Designing a nanobody against a DUF6673 domain protein

The surface covered by the starting nanobody has two neighbouring parts: a strand near the target's N-terminus, and a short loop together with the ends of the two helices it joins. The target is a DUF6673 domain-containing protein from Lachnospiraceae, and the sequence shown may be just one domain of it. All structures and outcomes here are predictions from models, and none has been checked by experiment.

Target sequence: MSRWKFGKFEAEVDFTDADFMDALEEAQKELADRSMEIPKVGKKSDIIRAQVGCFAQFFDHIFGPGTSEKMYEGRASLELAIQSAESFSRFGEQEGRRMDDSYSKYYVNRNRQQRRSSPKGQSHNR

Starting nanobody: EVQLVESGGGLVQAGGSLRLSCVASGIKIRKRQNAWYRQPPGNERDWVATIGSVNKIYADSVKGRFTVSRDNAKNTLYLQMNSLEPEDTATYYCWDYKLDIWGQGTLVTVSS

The two are predicted to dock like this:
Amino acid sequence: MSRWKFGKFEAEVDFTDADFMDALEEAQKELADRSMEIPKVGKKSDIIRAQVGCFAQFFDHIFGPGTSEKMYEGRASLELAIQSAESFSRFGEQEGRRMDDSYSKYYVNRNRQQRRSSPKGQSHNR
Amino acid sequence: EVQLVESGGGLVQAGGSLRLSCVASGIKIRKRQNAWYRQPPGNERDWVATIGSVNKIYADSVKGRFTVSRDNAKNTLYLQMNSLEPEDTATYYCWDYKLDIWGQGTLVTVSS
């Protein structure tokens, strides 16, 4: 497990935990669905709040209530929300790489017979 | 039948402590997302604390005073409340994310 931080929020995250990965997949589907329902026309502040709300609901889904409140500290800023999504994406990529490297060190036959590879065919995380 | 049952509320003086319990039946609470909410008299239900599989989060108003925990063997969620203030007076509810179910609530009254 490694620690991810954004704003006042921090959490230990285990991308090898099946229950966490199930929640992440569900949250990604909900984010995609909700993002498609955001009005394209209307008061700009309402559209921004809806957009930020989609990101807030995504993080509250995977980490629980209170997460986005700690992350955004009550601000409805689309730039901040996008930064949080980018931060989490970078963290996930880094953790996937770290776990792949760790796994290959403990797989003796693999070290002598295989090229470095990702276990991406078995993960629900994109 | 899945149920959540809160207990441990009562009257306490400011500065005092209480420990709330939420006993689950019909499900195992191990690794689940659970939360405590509170509803002050005449107000909306406010989030207090969350416990997930590995993480705990607290509202700013209770951070450092309240601790959420889980006893998997007893299938029970706890909220330890210390340094209570009159503003903590509320009905406290436990909640399960996956089933979106609530307990009946337990009243906490903090007197000055």

Residues are numbered sequentially along each chain, without an antibody numbering scheme. Every substitution is in the binder, and each design is made from, and compared with, the best design so far.

1. What does I57Y do? The binder's I57, in CDR2, lies against the target's F9, T67 and K70, between the strand and a helix. The design is expected to be a much weaker binder, and the substitution is dropped. No reliable binding pose emerges, so there are no new contacts to inspect. Tyrosine is longer and more rigid than isoleucine, and it may not fit this spot as the binder currently sits.

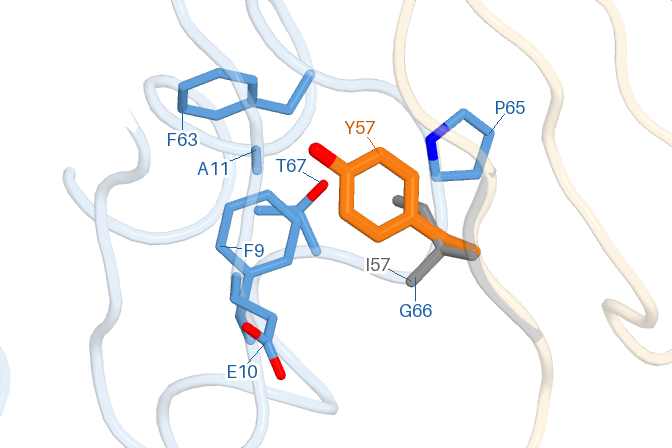
I57Y is overlaid on the earlier pose near the target's F9, A11 and T67, with the old side chain gray, the new one orange and target residues blue. Throughout, dashed lines are the polar contacts of just the one model drawn; the description keeps to bonds found in a majority of the models.

2. How does Q33W/I57Y/Y58E fare? In CDR1, Q33 hydrogen-bonds to the backbone of the target's H61 and G64. In CDR2, I57 touches the target's F9, T67 and K70, and the backbone of Y58 bonds to that same lysine. The modelled interface deteriorates, and the starting design stays. The pose is uncertain, and with three simultaneous changes the loss cannot be assigned to any one.

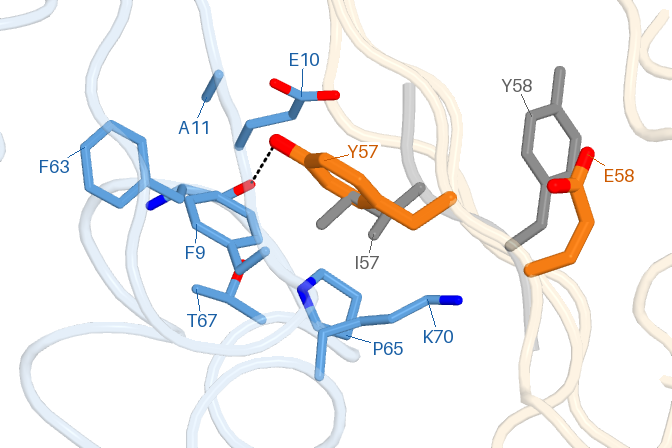
I57Y and Y58E are shown near the target's F9, T67 and K70.

3. What follows from Y97F? The binder's Y97, in CDR3, rests against the target's H61 and hydrogen-bonds to it. This design is expected to be a stronger binder, and Y97F is carried forward. Phenylalanine keeps the ring contact with H61 but has no hydroxyl to make the bond. That bond is evidently dispensable, perhaps because it did not repay the cost of taking a hydroxyl out of water.

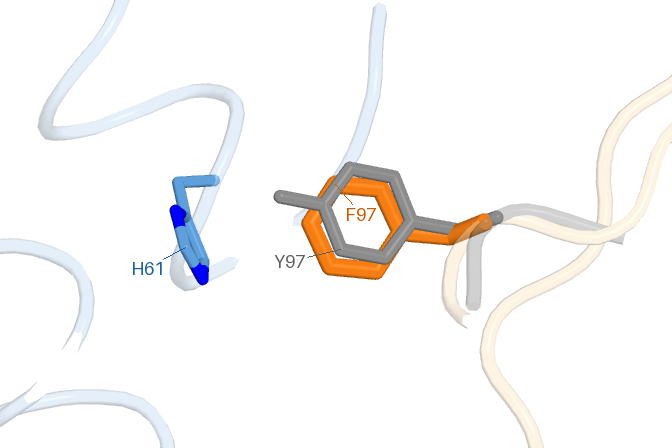
Y97F is shown beside the target's H61.

4. What happens with Q33L/N55F/I57Y? Q33 bonds to the backbone of the target's H61 and G64. N55, in CDR2, touches the target's A11 and bonds to the backbone of E12, while I57 meets F9, T67 and K70. The modelled interface deteriorates sharply, and nothing is kept. The binder has no dependable placement. Neither leucine nor phenylalanine can make an amide's hydrogen bonds, which may contribute, although I57Y alone has already been harmful.

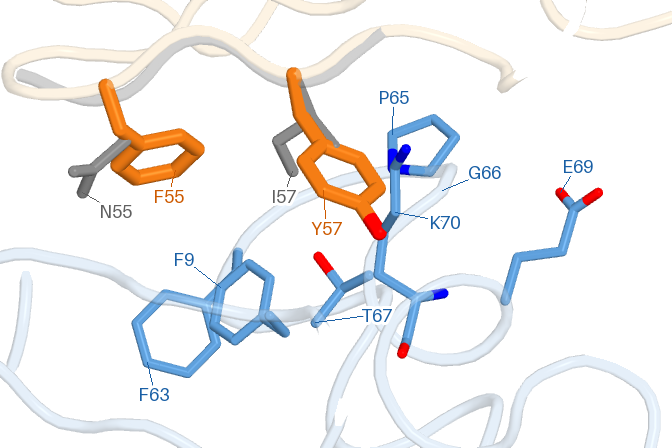
N55F and I57Y are overlaid on the earlier pose near the target's F9, F63 and T67.

5. How do three adjacent CDR2 substitutions, N55F/K56R/I57Y, behave? N55 meets the target's A11 and E12, K56 has no consistent partner, and I57 touches the target's F9, T67 and K70. A much weaker binder is expected, so the Y97F design remains the best so far. The pose is unresolved. Two new rings may crowd this stretch of CDR2, and the effect of the arginine cannot be separated from theirs.

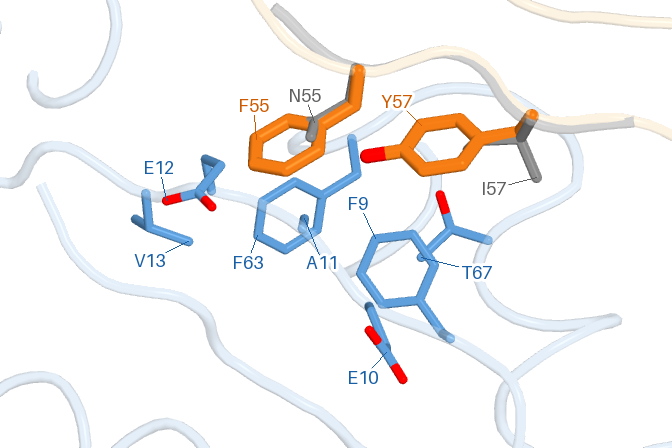
N55F and I57Y are overlaid on the earlier pose near the target's F9, A11, E12 and F63.

6. What does I57Y do with F97 in place? The isoleucine still contacts the target's F9, T67 and K70. The modelled interface deteriorates severely, and I57 stays. As in the first design, no trustworthy pose is found, suggesting that the change in CDR3 has not made room for a ring here.

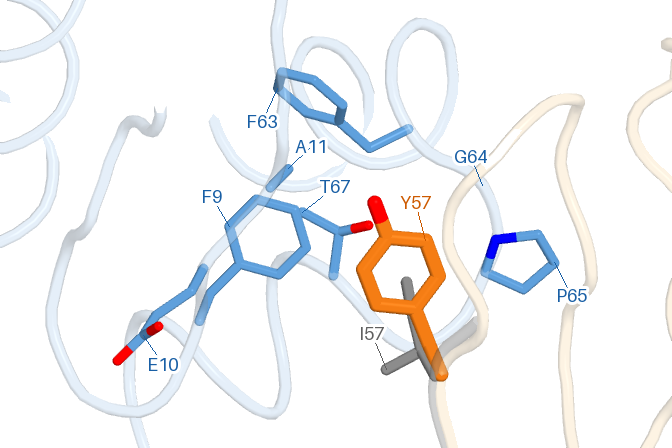
I57Y is overlaid on the earlier pose near the target's F9, F63 and T67.

7. What comes of T50S/Y58R/W95F? In CDR2, T50 touches the target's G64 and bonds to the backbone of P65, and Y58 bonds through its own backbone to the target's K70. W95, in CDR3, lies against P65. The result is expected to be a far weaker binder and is set aside. Its placement is uncertain. Smaller side chains at 50 and 95 could loosen the hold on the target's loop, and arginine could repel K70, but neither possibility is isolated.

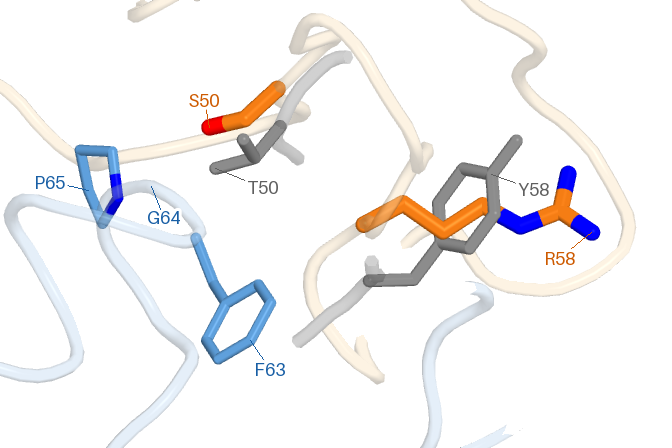
T50S and Y58R are shown with the target's F63, G64 and P65.

8. What is the effect of N55F by itself? The binder's asparagine touches the target's A11 and hydrogen-bonds to the backbone of E12. The modelled interface deteriorates greatly, and N55 is retained. No convincing pose appears. In the current arrangement, a small polar side chain probably suits the exposed backbone of the strand better than a large nonpolar ring.

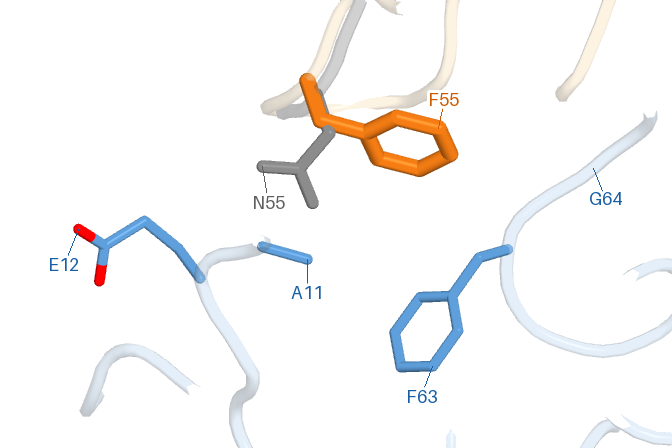
N55F is overlaid on the earlier pose near the target's A11, E12 and F63.

9. Where does F97V lead? The binder's F97 lies against the target's H61. The modelled interface improves greatly, and V97 is carried forward. The valine touches the target's P65 instead. The binder's Q33 trades its contacts with G64 for a bond to the backbone of I62, and the framework residue W47 gains contact with the target's K70. A compact nonpolar side chain suits a proline ring, and removing bulk may let the binder settle more comfortably over the loop.

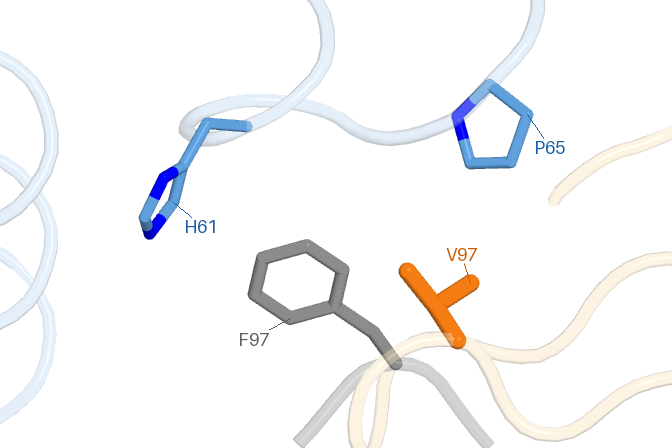
F97V is shown with the target's H61 and P65.

10. How does Q33L/I57Y/V97F compare? Q33 now bonds to the backbone of the target's H61 and I62, I57 touches F9, G66 and T67, and V97 meets P65. The design is expected to be a much weaker binder, and all three substitutions are discarded. The pose cannot be established. The design undoes the previous gain, removes the glutamine's amide and adds a tyrosine that has been harmful alone, so several causes are plausible.

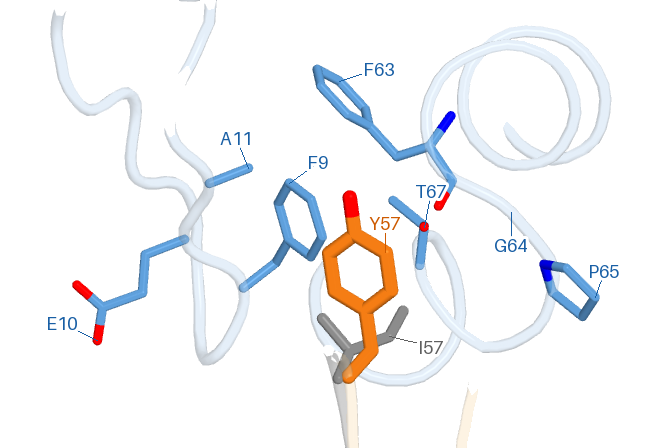
I57Y is overlaid on the earlier pose near the target's F9, F63 and T67.

11. What does V54G change? The binder's V54, in CDR2, touches the target's M1. The modelled interface deteriorates sharply, and valine stays. G54 makes a backbone-to-backbone bond with the target's E12, but N55 loses its own bond to that residue, and W47 loses its bond to P65 and its contact with K70. The binder's K31 gains a salt bridge with D17, and Q33 gains contacts with F63 and G64. Glycine's flexibility apparently permits a rearrangement that gives up more than it gains.

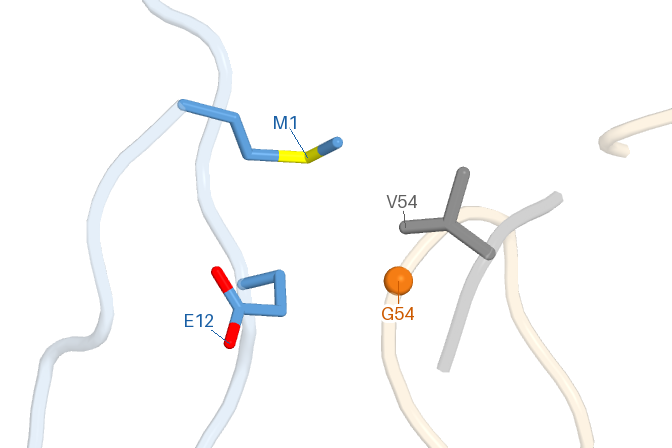
V54G is shown with the target's M1 and E12.

12. How does N55F fare alongside V97? N55 still touches the target's A11 and bonds to the backbone of E12. The expectation is a much weaker binder, and the substitution is not kept. The model again finds no settled pose, consistent with the asparagine being useful while CDR2 sits this way.

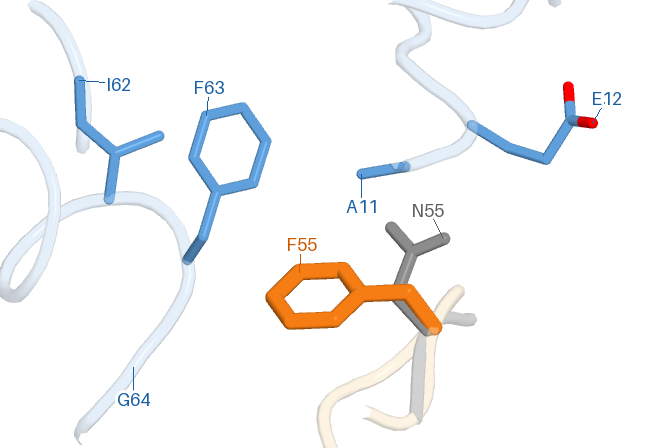
N55F is overlaid on the earlier pose near the target's A11, E12, I62 and F63.

13. And what of I57Y alongside V97? I57 lies against the target's F9, G66 and T67. The modelled interface deteriorates heavily, leaving the V97 design as the best so far. No reliable pose is available to explain the loss, but tyrosine alone has now failed with Y, F and V at binder position 97, which points to a local problem of fit.

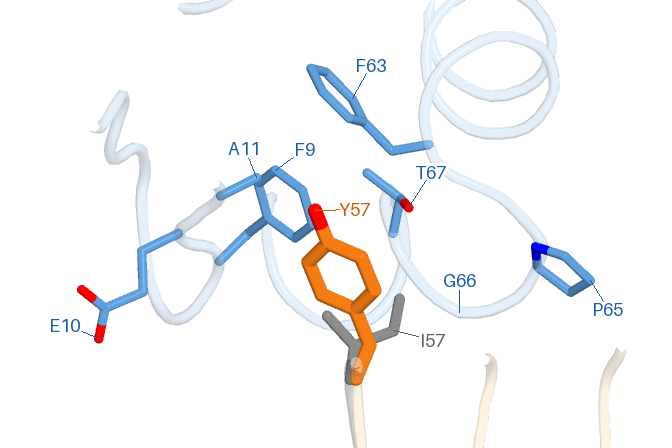
I57Y is overlaid on the earlier pose near the target's F9, G66 and T67.

14. What happens with V54G/N55F/I57Y? V54 touches the target's M1, N55 meets A11 and the backbone of E12, and I57 lies against F9, G66 and T67. The design is expected to be a stronger binder, and all three substitutions are carried forward. The pose shifts. G54 bonds backbone to backbone with the target's D14, and F55 nestles among V13, F20, I62 and F63. Y57 lies against F9, A11 and F63, and hydrogen-bonds to T67 and the backbone of F63. The binder's R30 gains a salt bridge with the target's D19, which K31 and S53 also touch, while W47 leaves P65 and G66. Each substitution was very harmful alone, so the gain belongs to the combination. Plausibly, glycine lets CDR2 adopt a shape in which both rings reach the hydrophobic side chains between strand and helices.

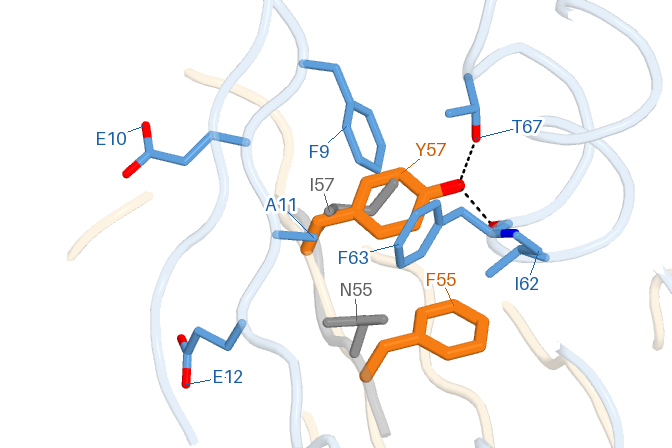
N55F and I57Y are shown on superimposed binders near the target's F9, A11, I62, F63 and T67.

15. What does F55I do? The binder's F55 sits among the target's V13, F20, I62 and F63. The modelled interface deteriorates greatly, and phenylalanine is kept. Isoleucine still touches V13, F20 and F63 but misses I62, and the neighbouring K56 no longer rests against the target's E12. Being hydrophobic seems insufficient: the pocket probably needs the reach and flat face of the ring.

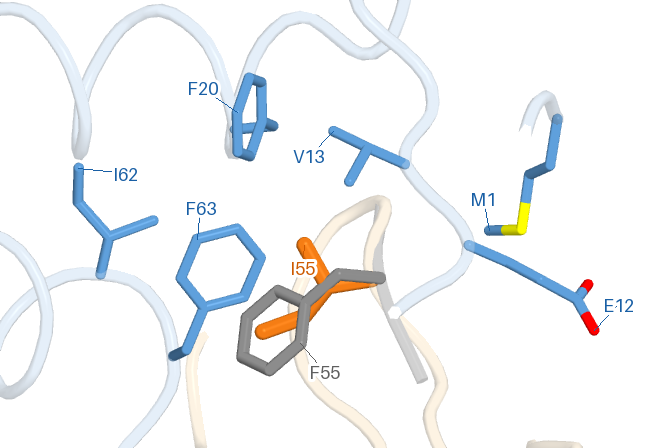
F55I is shown among the target's V13, F20, I62 and F63.

16. How does T50S/Y57F/Y58F turn out? T50 only grazes the target's F63, and Y58 only grazes E12. Y57 lies against F9, A11 and F63 and bonds to T67 and the F63 backbone. A far weaker binder is expected, and none of the substitutions is adopted. S50 has no consistent contact, and F58 stays marginal. F57 keeps F9 and A11 but loses both hydrogen bonds and the contact with F63. The missing hydroxyl at 57 is the likeliest cause, though it is not tested alone.

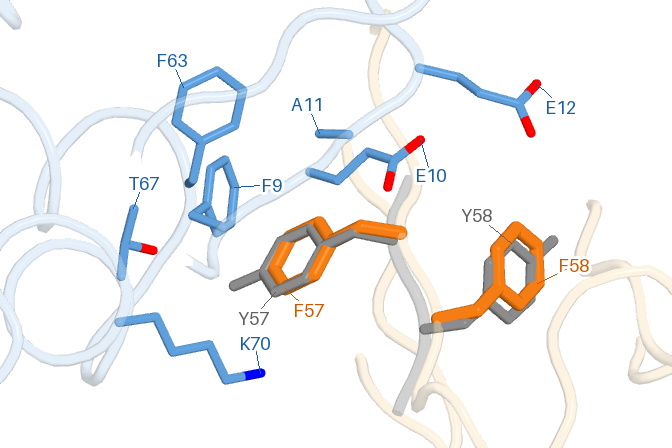
Y57F and Y58F are shown near the target's F9, A11, E12, F63 and T67.

17. What is the effect of Q33R? The binder's Q33 hydrogen-bonds to the backbone of the target's H61 and I62, at the end of a helix. The modelled interface deteriorates sharply, so glutamine stays. Arginine lies against the target's F63 and G64 and makes neither bond. It can donate hydrogen bonds, but it is probably too long to present its polar end where the amide sat.

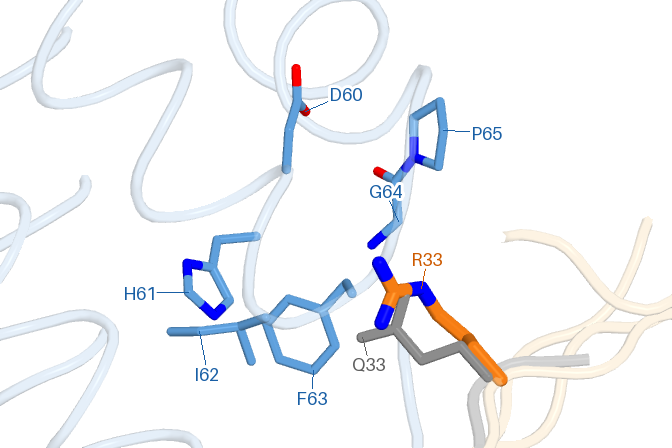
Q33R is shown near the target's H61, I62, F63 and G64.

18. What follows from Y58G? The binder's Y58 makes only a glancing contact with the target's E12. The modelled interface is essentially unchanged, and the best design so far stands. Glycine has no lasting contact with the target, so the ring appears to contribute little in this pose. This also makes Y58F a less likely cause of the loss in design 16.

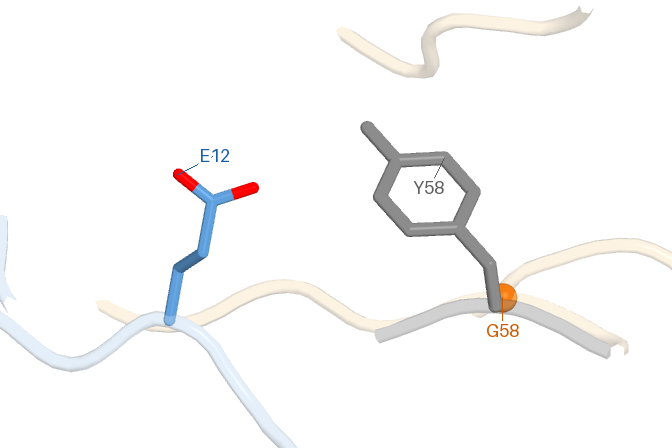
Y58G is shown beside the target's E12.

The best design overall is design 14, which carries V54G/N55F/I57Y/Y97V relative to the start. Its interface is modelled with confidence, and it is expected to be a much stronger binder than the starting nanobody.

Final nanobody: EVQLVESGGGLVQAGGSLRLSCVASGIKIRKRQNAWYRQPPGNERDWVATIGSGFKYYADSVKGRFTVSRDNAKNTLYLQMNSLEPEDTATYYCWDVKLDIWGQGTLVTVSS

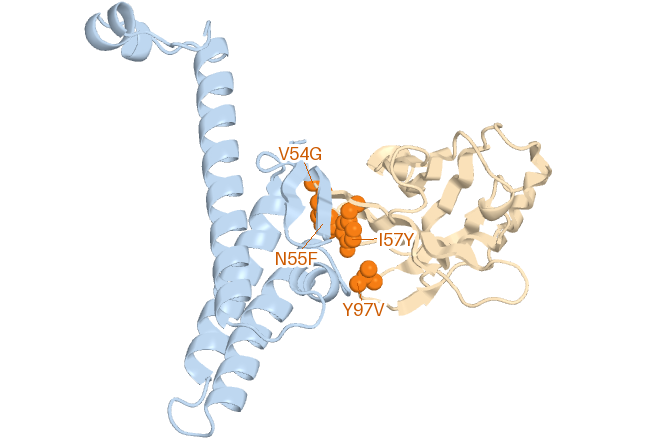
The final complex is shown with the target in pale blue, the binder in pale orange and the side chains that differ from the start as orange spheres.

The predictions favor a binder whose CDR2 fills the hydrophobic surface between the target's strand and helices. That means phenylalanine at 55 for the target's V13, F20, I62 and F63, and tyrosine at 57 to cover F9 and A11 while bonding to T67 and the F63 backbone. Glycine at 54 accompanies them, and the backbones of G54 and K56 bond to the target's D14 and E12. The substitutions at 54, 55 and 57 are favored as a set, and strongly disfavored singly.

Around this core, the models favor glutamine at 33 for the backbone of the target's H61 and I62, and a small nonpolar valine at 97, which joins W95 against the target's P65. The binder's R30 and K63 form salt bridges with the target's D19 and E10, though their value is not tested by substitution, and the side chain at 58 appears dispensable. The predictions argue against an aromatic ring at 97, arginine at 33, isoleucine in place of the ring at 55 and, less certainly, removing the hydroxyl at 57.